# Designing a minibinder against an ImmA/IrrE family metallo-endopeptidase

The target is an ImmA/IrrE family metallo-endopeptidase from Eubacteriales, possibly a single domain of the full protein. The site spans several strands and their neighboring loops, and the binder is a 68-residue helical miniprotein.

Target sequence: MHQQIRQKVLKLIKKYNTSDPDKLADFLNIKIVEWDLGNQAGSYRLLKRKKVIFLNSKLSFHQRKIVLAHELGHALLHPTTNCYFIQNKTLLCSSKIEKEANIFACELLINDELLGEYIGKSINEIAAAEYLPAELLKLKLNGQKPFYF

Starting binder: DEEEELEEEYDEALLELLEEIPKSGVKLTPENLDIIEKHFAVLFKLIRRDGEIDLKEMAKIILKAMQQ

Predicted structure:
């Protein structure tokens, strides 16, 4: 599953020549709405025909990029599933759908060349330097471990 | 086709409404979004049958209904 999502992300980046989630949303005709969502970081909804990503206006600059990449994963991997209901049921961390969106986000935001610049550094050092959650980095690194090992 | 145009009109109007409602201080929590969409779906059908959509008036009606 991780490798299938990784290949989709790599194909997407190649097709649009960018890994910037804002630019990808624009190319894919996905509307971004930024408002106070209360205590929710973001959500994805399919209206009648329009895909819409809601982002909490209170997100920091770095948090916004991560949340947007996650919701973009829902828009592309789970387009007809209103992920707001899944988050509202508090299935956030162990749900297959949420895990797949996190895999999408880590592959979009963390490229292989970036990791090469940090050889010998701990996950926490990389996370601090790149303003990324350690859990997202762990997910990326686990996905790169050879299954033939 | 005519169904696709109606669905696009619906989505555009709802997105414009979602720009109006937060001006009153309402947060776009998941619960509030569900309430707004439910009321919007009904009002869109009724108002579209009678003519143009006044999104500010629709927002006012929905906000009043949310306080009940």
């Amino acid at each position: 599953m991780h490798q299938q999502i990784r290949q989709k992300v790599l194909k997407l980046i190649k097709k649009y020549n960018t890994s910037d989630p804002d630019k990808l949303a624009d190319f894919l005709n996905i509307k971004i709405v930024e408002w106070d969502l209360g205590n929710q970081a973001g959500s994805y909804r399919l209206l009648k025909r329009k895909k819409v990503i809601f982002l909490n206006s209170k997100l920091s600059f770095h948090q916004r990029k991560i949340v947007l990449a996650h919701e973009l994963g829902h828009a592309l991997l789970h387009p007809t599933t209103n992920c707001y209901f899944i988050q509202n049921k508090t299935l956030l961390c162990s749900s297959k759908i949420e895990k797949e969106a996190n895999i999408f986000a880590c592959e979009l935001l963390i490229n292989d060349e970036l990791l090469g610049e940090y050889i010998g550094k701990s996950i926490n050092e990389i996370a601090a330097a790149e303003y990324l959650p350690a859990e997202l980095l762990k997910l990326k690194l686990n996905g790169q471990k050879p299954f033939y090992f | 086709d005519e169904e696709e145009e109606l669905e696009e009109e619906y989505d555009e109007a709802l997105l414009e409404l979602l720009e109006e409602i937060p001006k009153s201080g309402v947060k776009l929590t998941p619960e509030n979004l569900d309430i707004i969409e439910k009321h919007f779906a009904v009002l869109f059908k009724l108002i579209r049958r009678d003519g143009e959509i006044d999104l500010k008036e629709m927002a006012k009606i929905i906000l009043k209904a949310m306080q009940q």

In the starting complex, binder helix 1 runs from the target's basic K48–R49–K50 loop, past L47 and F54, to W35. The binder's following loop lies against target D36, and helix 2 faces target R45.

All structures and outcomes here are predictions from a model, and real binding may differ. Each variant is built on and compared with the incumbent, the best design so far.

## 1. E37N

E37N is expected to reduce affinity sharply. In helix 2 of the binder, E37 forms a salt bridge with target R45. Asparagine is shorter and neutral, so losing that pairing is a plausible cause, although the variant has no reliable docked structure to inspect.

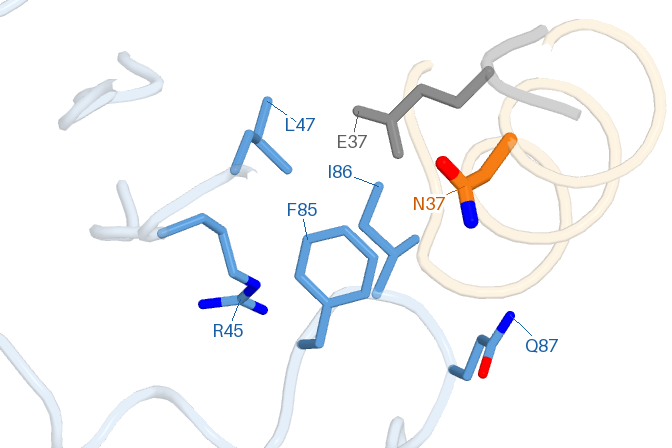
E37N with target R45, L47, F85, I86 and Q87, showing the old side chain in gray, the new one in orange and target residues in blue. Here and below, any dashes link polar atoms that lie close in one sampled model; the description keeps to bonds found in a majority of the models.

## 2. Y10W/L28I

With Y10W/L28I, predicted affinity decreases. Binder Y10 rests against target K48, while binder L28 packs on target W35 and shares a backbone hydrogen bond with target D36. A larger ring might fit poorly, or isoleucine's branching might disturb the loop. The variant's placement is uncertain, and neither change can be singled out.

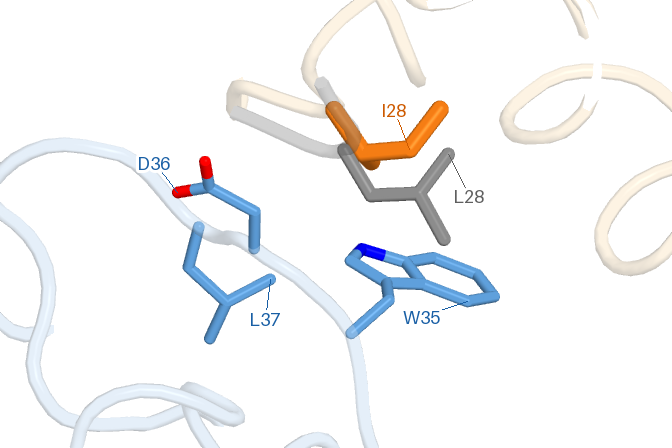
L28I beside target W35, D36 and L37.

## 3. E4Q/E37A

E4Q/E37A is expected to be a much weaker binder. It removes negative charge from helix 1, where E4 touches target R49, and eliminates the carboxylate that pairs with target R45. No dependable complex emerges, but the result fits the earlier loss at binder position 37.

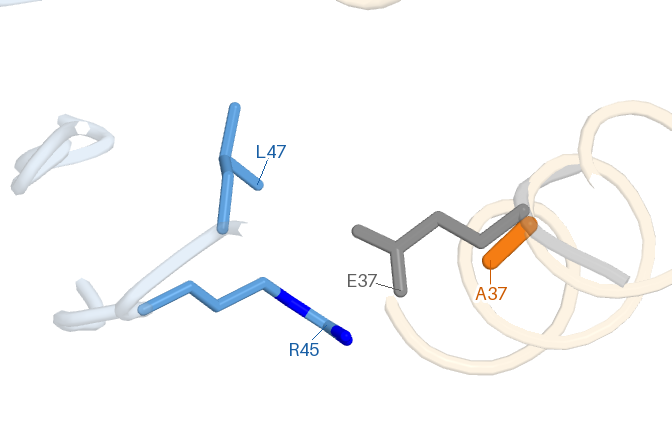
E37A near target R45 and L47, with the variant overlaid on the earlier design's pose.

## 4. L18V/L33V

The L18V/L33V variant is predicted to bind far more weakly. Both binder leucines contact target F54, and L33 also lies against target R45. Valine remains hydrophobic but has less reach, so the pair may leave F54 poorly covered. The model cannot place this variant with confidence.

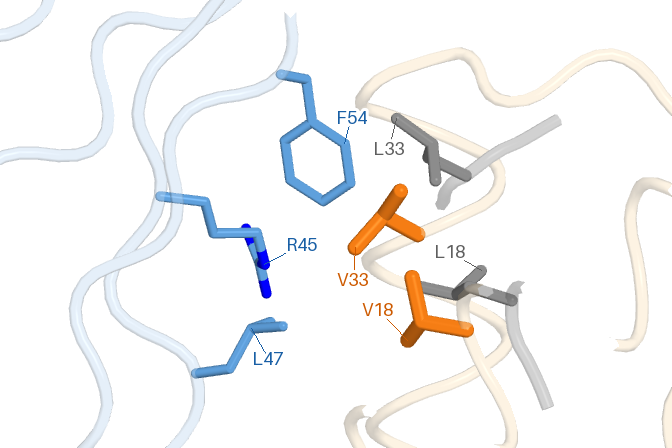
L18V and L33V around target R45, L47 and F54.

## 5. D11N/E19I

Predicted affinity decreases steeply for D11N/E19I. Binder D11 hydrogen-bonds to the backbone of target K48, R49 and K50, whereas binder E19 only grazes target W35. A carboxylate suits a cluster of backbone NH groups, and asparagine replaces one accepting oxygen with a donor. D11N is thus the likelier cause, though no trustworthy structure confirms it.

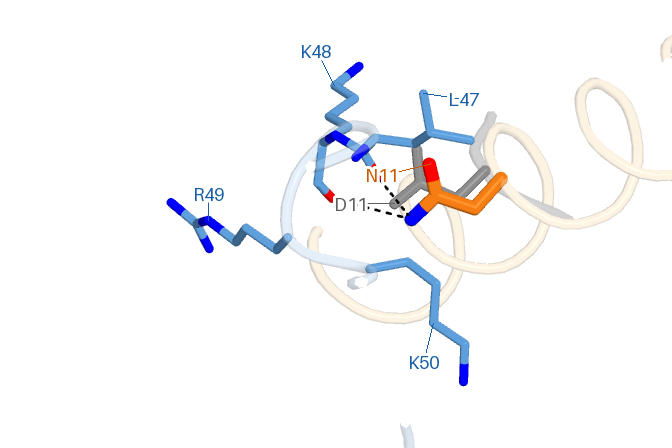
D11N at the target loop of L47, K48, R49 and K50.

## 6. D11S

On its own, D11S is expected to reduce affinity greatly, which ties a large loss directly to this position. The binding mode is again unresolved. Serine's short, neutral side chain probably cannot reproduce aspartate's hydrogen bonds to the target loop or complement its positive charge.

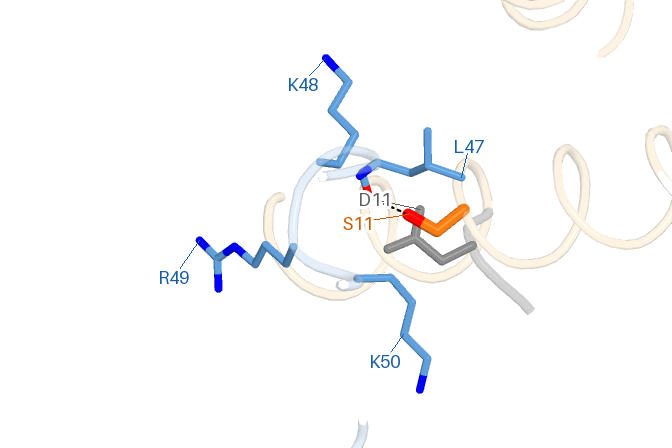
D11S next to target L47, K48, R49 and K50.

## 7. E8D/K27P

E8D/K27P is expected to enhance affinity and becomes the incumbent. Binder E8 hardly reaches target R49, but D8 forms a salt bridge with it. Nearby, binder E7 and D11 gain salt bridges to target K48 and R49, respectively, while some packing on that loop is lost.

In the binder's loop, P27 keeps the contact with target D36, removes a positive charge that sat close to another lysine, and may stiffen the backbone. Either change could account for the gain.

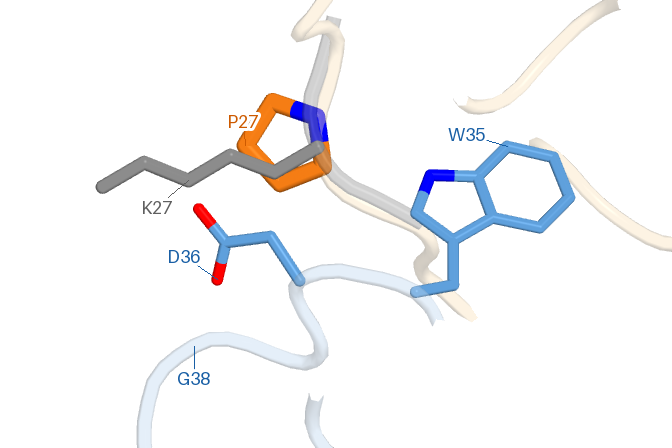
K27P alongside target W35, D36 and G38.

## 8. D8N/E37A

D8N/E37A is predicted to bind much more weakly. Binder D8 pairs with target R49, and binder E37 pairs with target R45 while touching L47. Neutralizing both presumably removes attraction in separate parts of the site, but the variant yields no reliable complex.

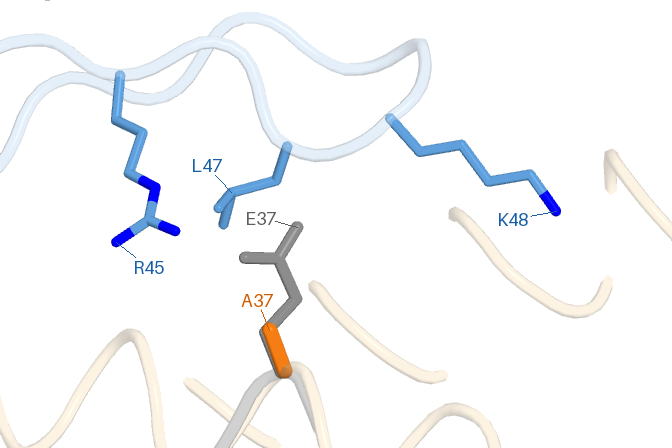
E37A near target R45, L47 and K48, with the variant superimposed on the earlier design's pose.

## 9. P22K

With P22K, predicted affinity increases substantially, and the change is carried forward. At the end of helix 1, proline packs on target W35. Lysine preserves that contact and adds a hydrogen bond to the backbone of target E34. It seems well suited because its long carbon chain can lie along the ring while its amine remains free to donate. Removing proline may also relax the helix.

At the target's basic loop, the earlier packing returns and the salt bridges from binder E7 to K48 and D11 to R49 disappear.

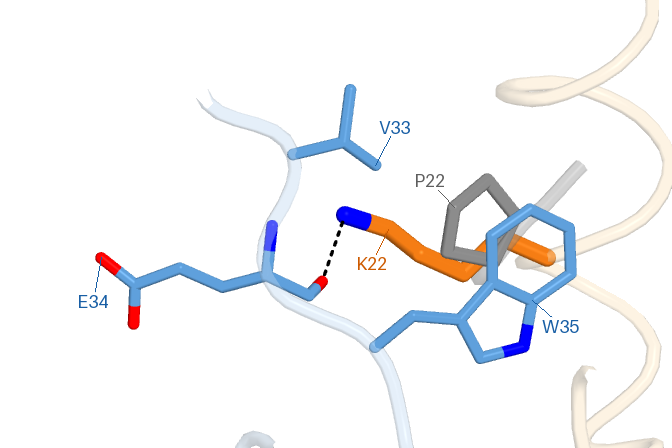
P22K with target V33, E34 and W35.

## 10. E7D/L55Y

E7D/L55Y leaves predicted affinity about the same, so the incumbent stays. The shorter acid at binder position 7 still lies against target K48 and R49. Position 55, in helix 3, has no stable target contact as leucine or tyrosine. Binder P30 loses its contact with target F85 at no evident cost.

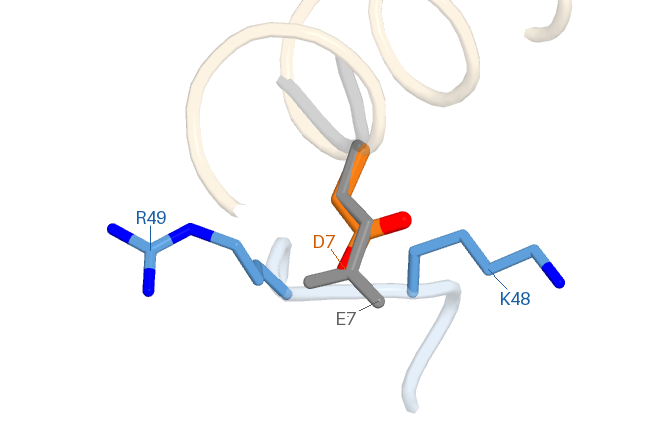
E7D facing target K48 and R49.

## 11. I21E/E37L

I21E/E37L is expected to be a far weaker binder. Binder position 21 still contacts target W35, but now places a charge beside a largely nonpolar ring. Binder L37 only brushes target R45, and the salt bridge is gone. Both changes could contribute, and a new contact between binder L15 and target K50 does not compensate.

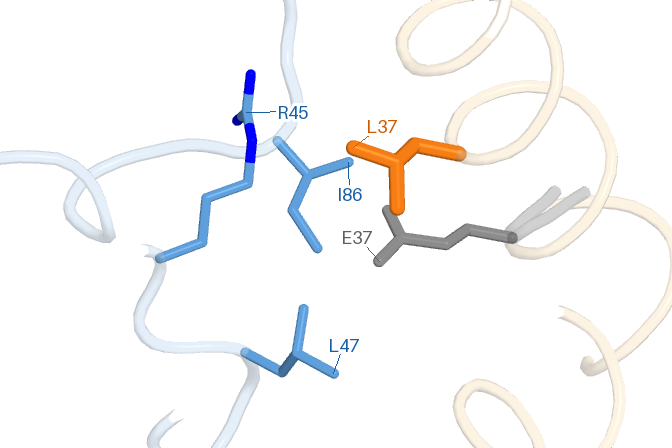
E37L near target R45, L47 and I86.

## 12. D11N/V26A

For D11N/V26A, predicted affinity decreases markedly. Binder N11 hydrogen-bonds to the backbone of target L47 in place of K48, R49 and K50. The bridge from binder D8 to target R49 is lost, as is binder L15's packing on target L47 and V52, though other contacts form.

Binder A26 retains valine's backbone hydrogen bond to target W35, which points toward position 11 as the main cause.

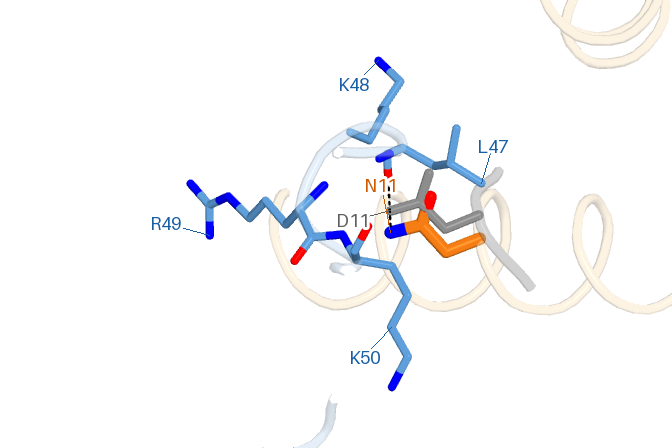
D11N among target L47, K48, R49 and K50.

## 13. E7D

E7D alone is predicted to bind about as tightly as the incumbent and is not adopted. Either acid contacts target K48 and R49, suggesting that exact reach matters little at this position.

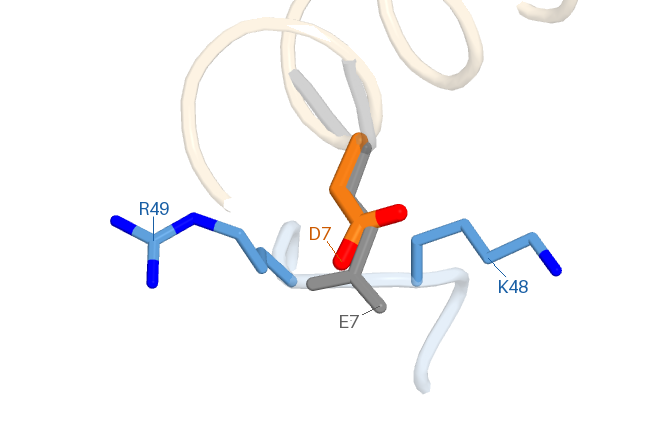
E7D beside target K48 and R49.

## 14. E31R/L33Y

E31R/L33Y is expected to be a stronger binder, making it the new incumbent. By this stage, binder L33 packs only on target R45, whereas tyrosine reaches both R45 and F54. A broad aromatic ring suits a surface formed by arginine and phenylalanine. Binder position 31 has no lasting target contact before or after, so L33Y is the likelier contributor, though it is not tested alone.

Binder E37 loses its salt bridge to target R45 here, so that bridge is apparently dispensable in this setting.

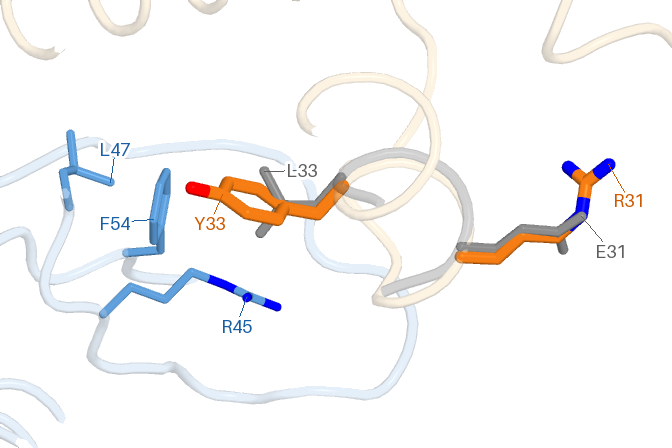
L33Y and E31R, with target R45, L47 and F54.

## 15. L14M

Predicted affinity is essentially unchanged by L14M, and the incumbent stands. Methionine packs on target L47 as leucine does, so this helix 1 position appears to accept either hydrophobic shape.

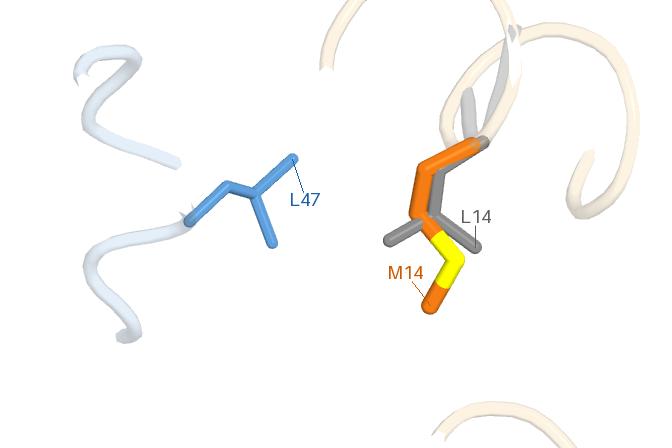
L14M against target L47.

## 16. I21L/Y33W

I21L/Y33W is expected to have little effect on affinity and is set aside. Binder L21 keeps the contact with target W35. Binder W33 covers target R45 and F54 and extends to L47, but the added coverage brings no clear benefit in this combination.

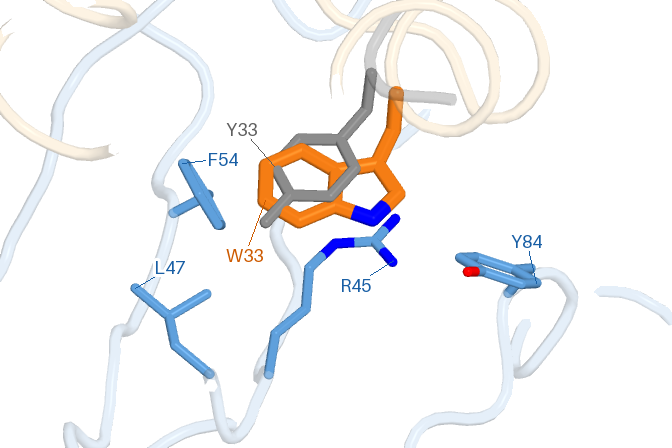
Y33W with target R45, L47, F54 and Y84.

## 17. D11S/L18G

The D11S/L18G variant is predicted to bind more weakly. Binder S11 touches target L47 but makes none of aspartate's hydrogen bonds to the loop. Binder L18 packs on target W35 and F54, while glycine scarcely meets W35 and may also loosen helix 1. A new backbone hydrogen bond from binder E4 to target R49 does not make up the difference.

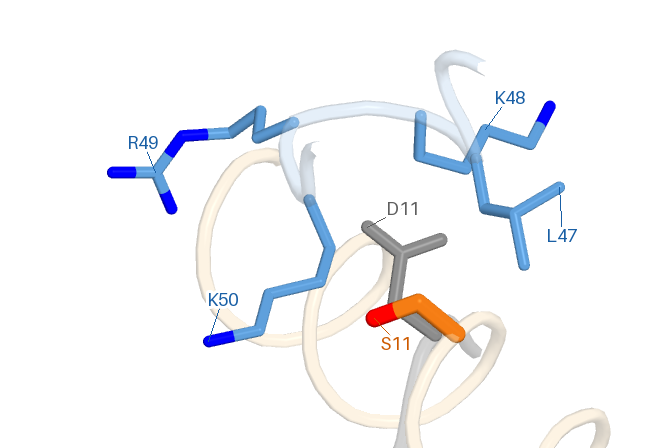
D11S at target L47, K48, R49 and K50.

## 18. E19K/K64E

With E19K/K64E, predicted affinity holds roughly level, and the incumbent remains. Binder E19 only skims target V33, and lysine makes no persistent contact. Position 64, in helix 3, stays off the interface. That peripheral placement probably explains why both charge reversals are tolerated.

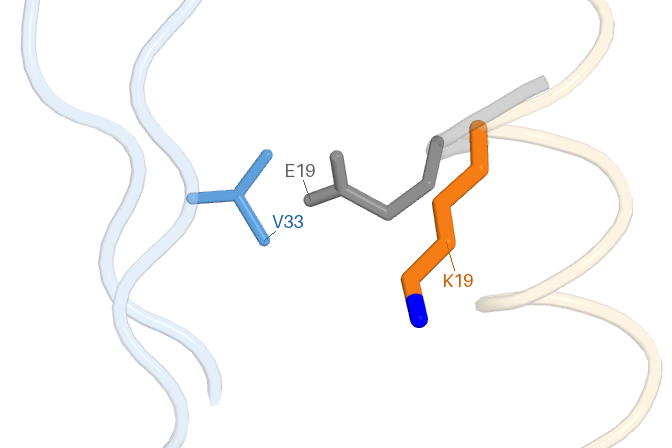
E19K near target V33.

## 19. E7D/K64E

E7D/K64E is expected to be neither stronger nor weaker to any clear degree, and is not kept. Binder D7 again contacts target K48 and R49, while E64 has no steady partner on the target. Binder L15 loses its packing on target K31 without apparent penalty.

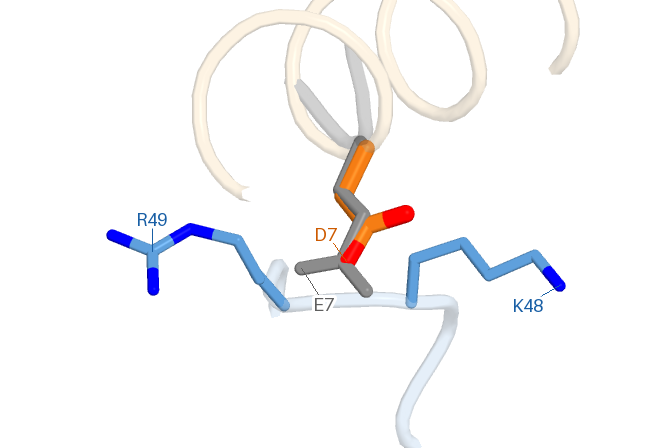
E7D next to target K48 and R49.

## The resulting design

The best design overall is variant 14, carrying E8D/P22K/K27P/E31R/L33Y. It has a confidently modelled interface and is predicted to bind much more tightly than the starting binder.

Final binder: DEEEELEDEYDEALLELLEEIKKSGVPLTPRNYDIIEKHFAVLFKLIRRDGEIDLKEMAKIILKAMQQ

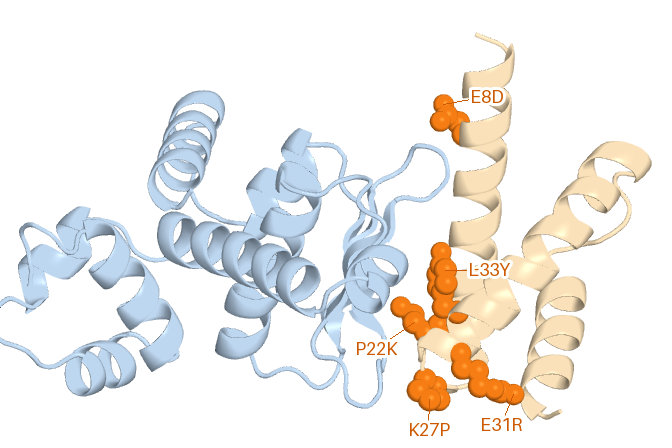
The final complex, with the target in pale blue, the binder in pale orange and side chains that differ from the start as orange spheres.

## What this target wants from a binder

At the target's K48–R49–K50 loop, the predictions favor aspartate at binder position 11, accepting backbone hydrogen bonds. Every variant with asparagine or serine there fares worse. Binder E4 and D8 supply salt bridges to target R49, and position 7 takes either acid.

Across the strands, the predictions favor substantial hydrophobic side chains: leucine or methionine at binder position 14 against target L47, L15 against target L47 and V52, and L18 and L28 against target W35 and F54. Binder position 21 accepts isoleucine or leucine beside target W35. The clearest single gain comes from binder K22, which packs on that ring and bonds to the target E34 backbone. The favored loop contains P27 and pairs its backbone with target D36.

Over target R45 and F54, the favored designs carry tyrosine or tryptophan at binder position 33. Binder E37 is best retained: all its replacements occur in variants with much lower predicted affinity, although they precede L33Y and the final design lacks its salt bridge.

The predictions discourage removing the acids at binder positions 11 and 37. With less certainty, since these changes come in pairs, they also discourage shrinking positions 18 and 33 or charging position 21. The changes tried at binder positions 19, 55 and 64 offer no predicted gain.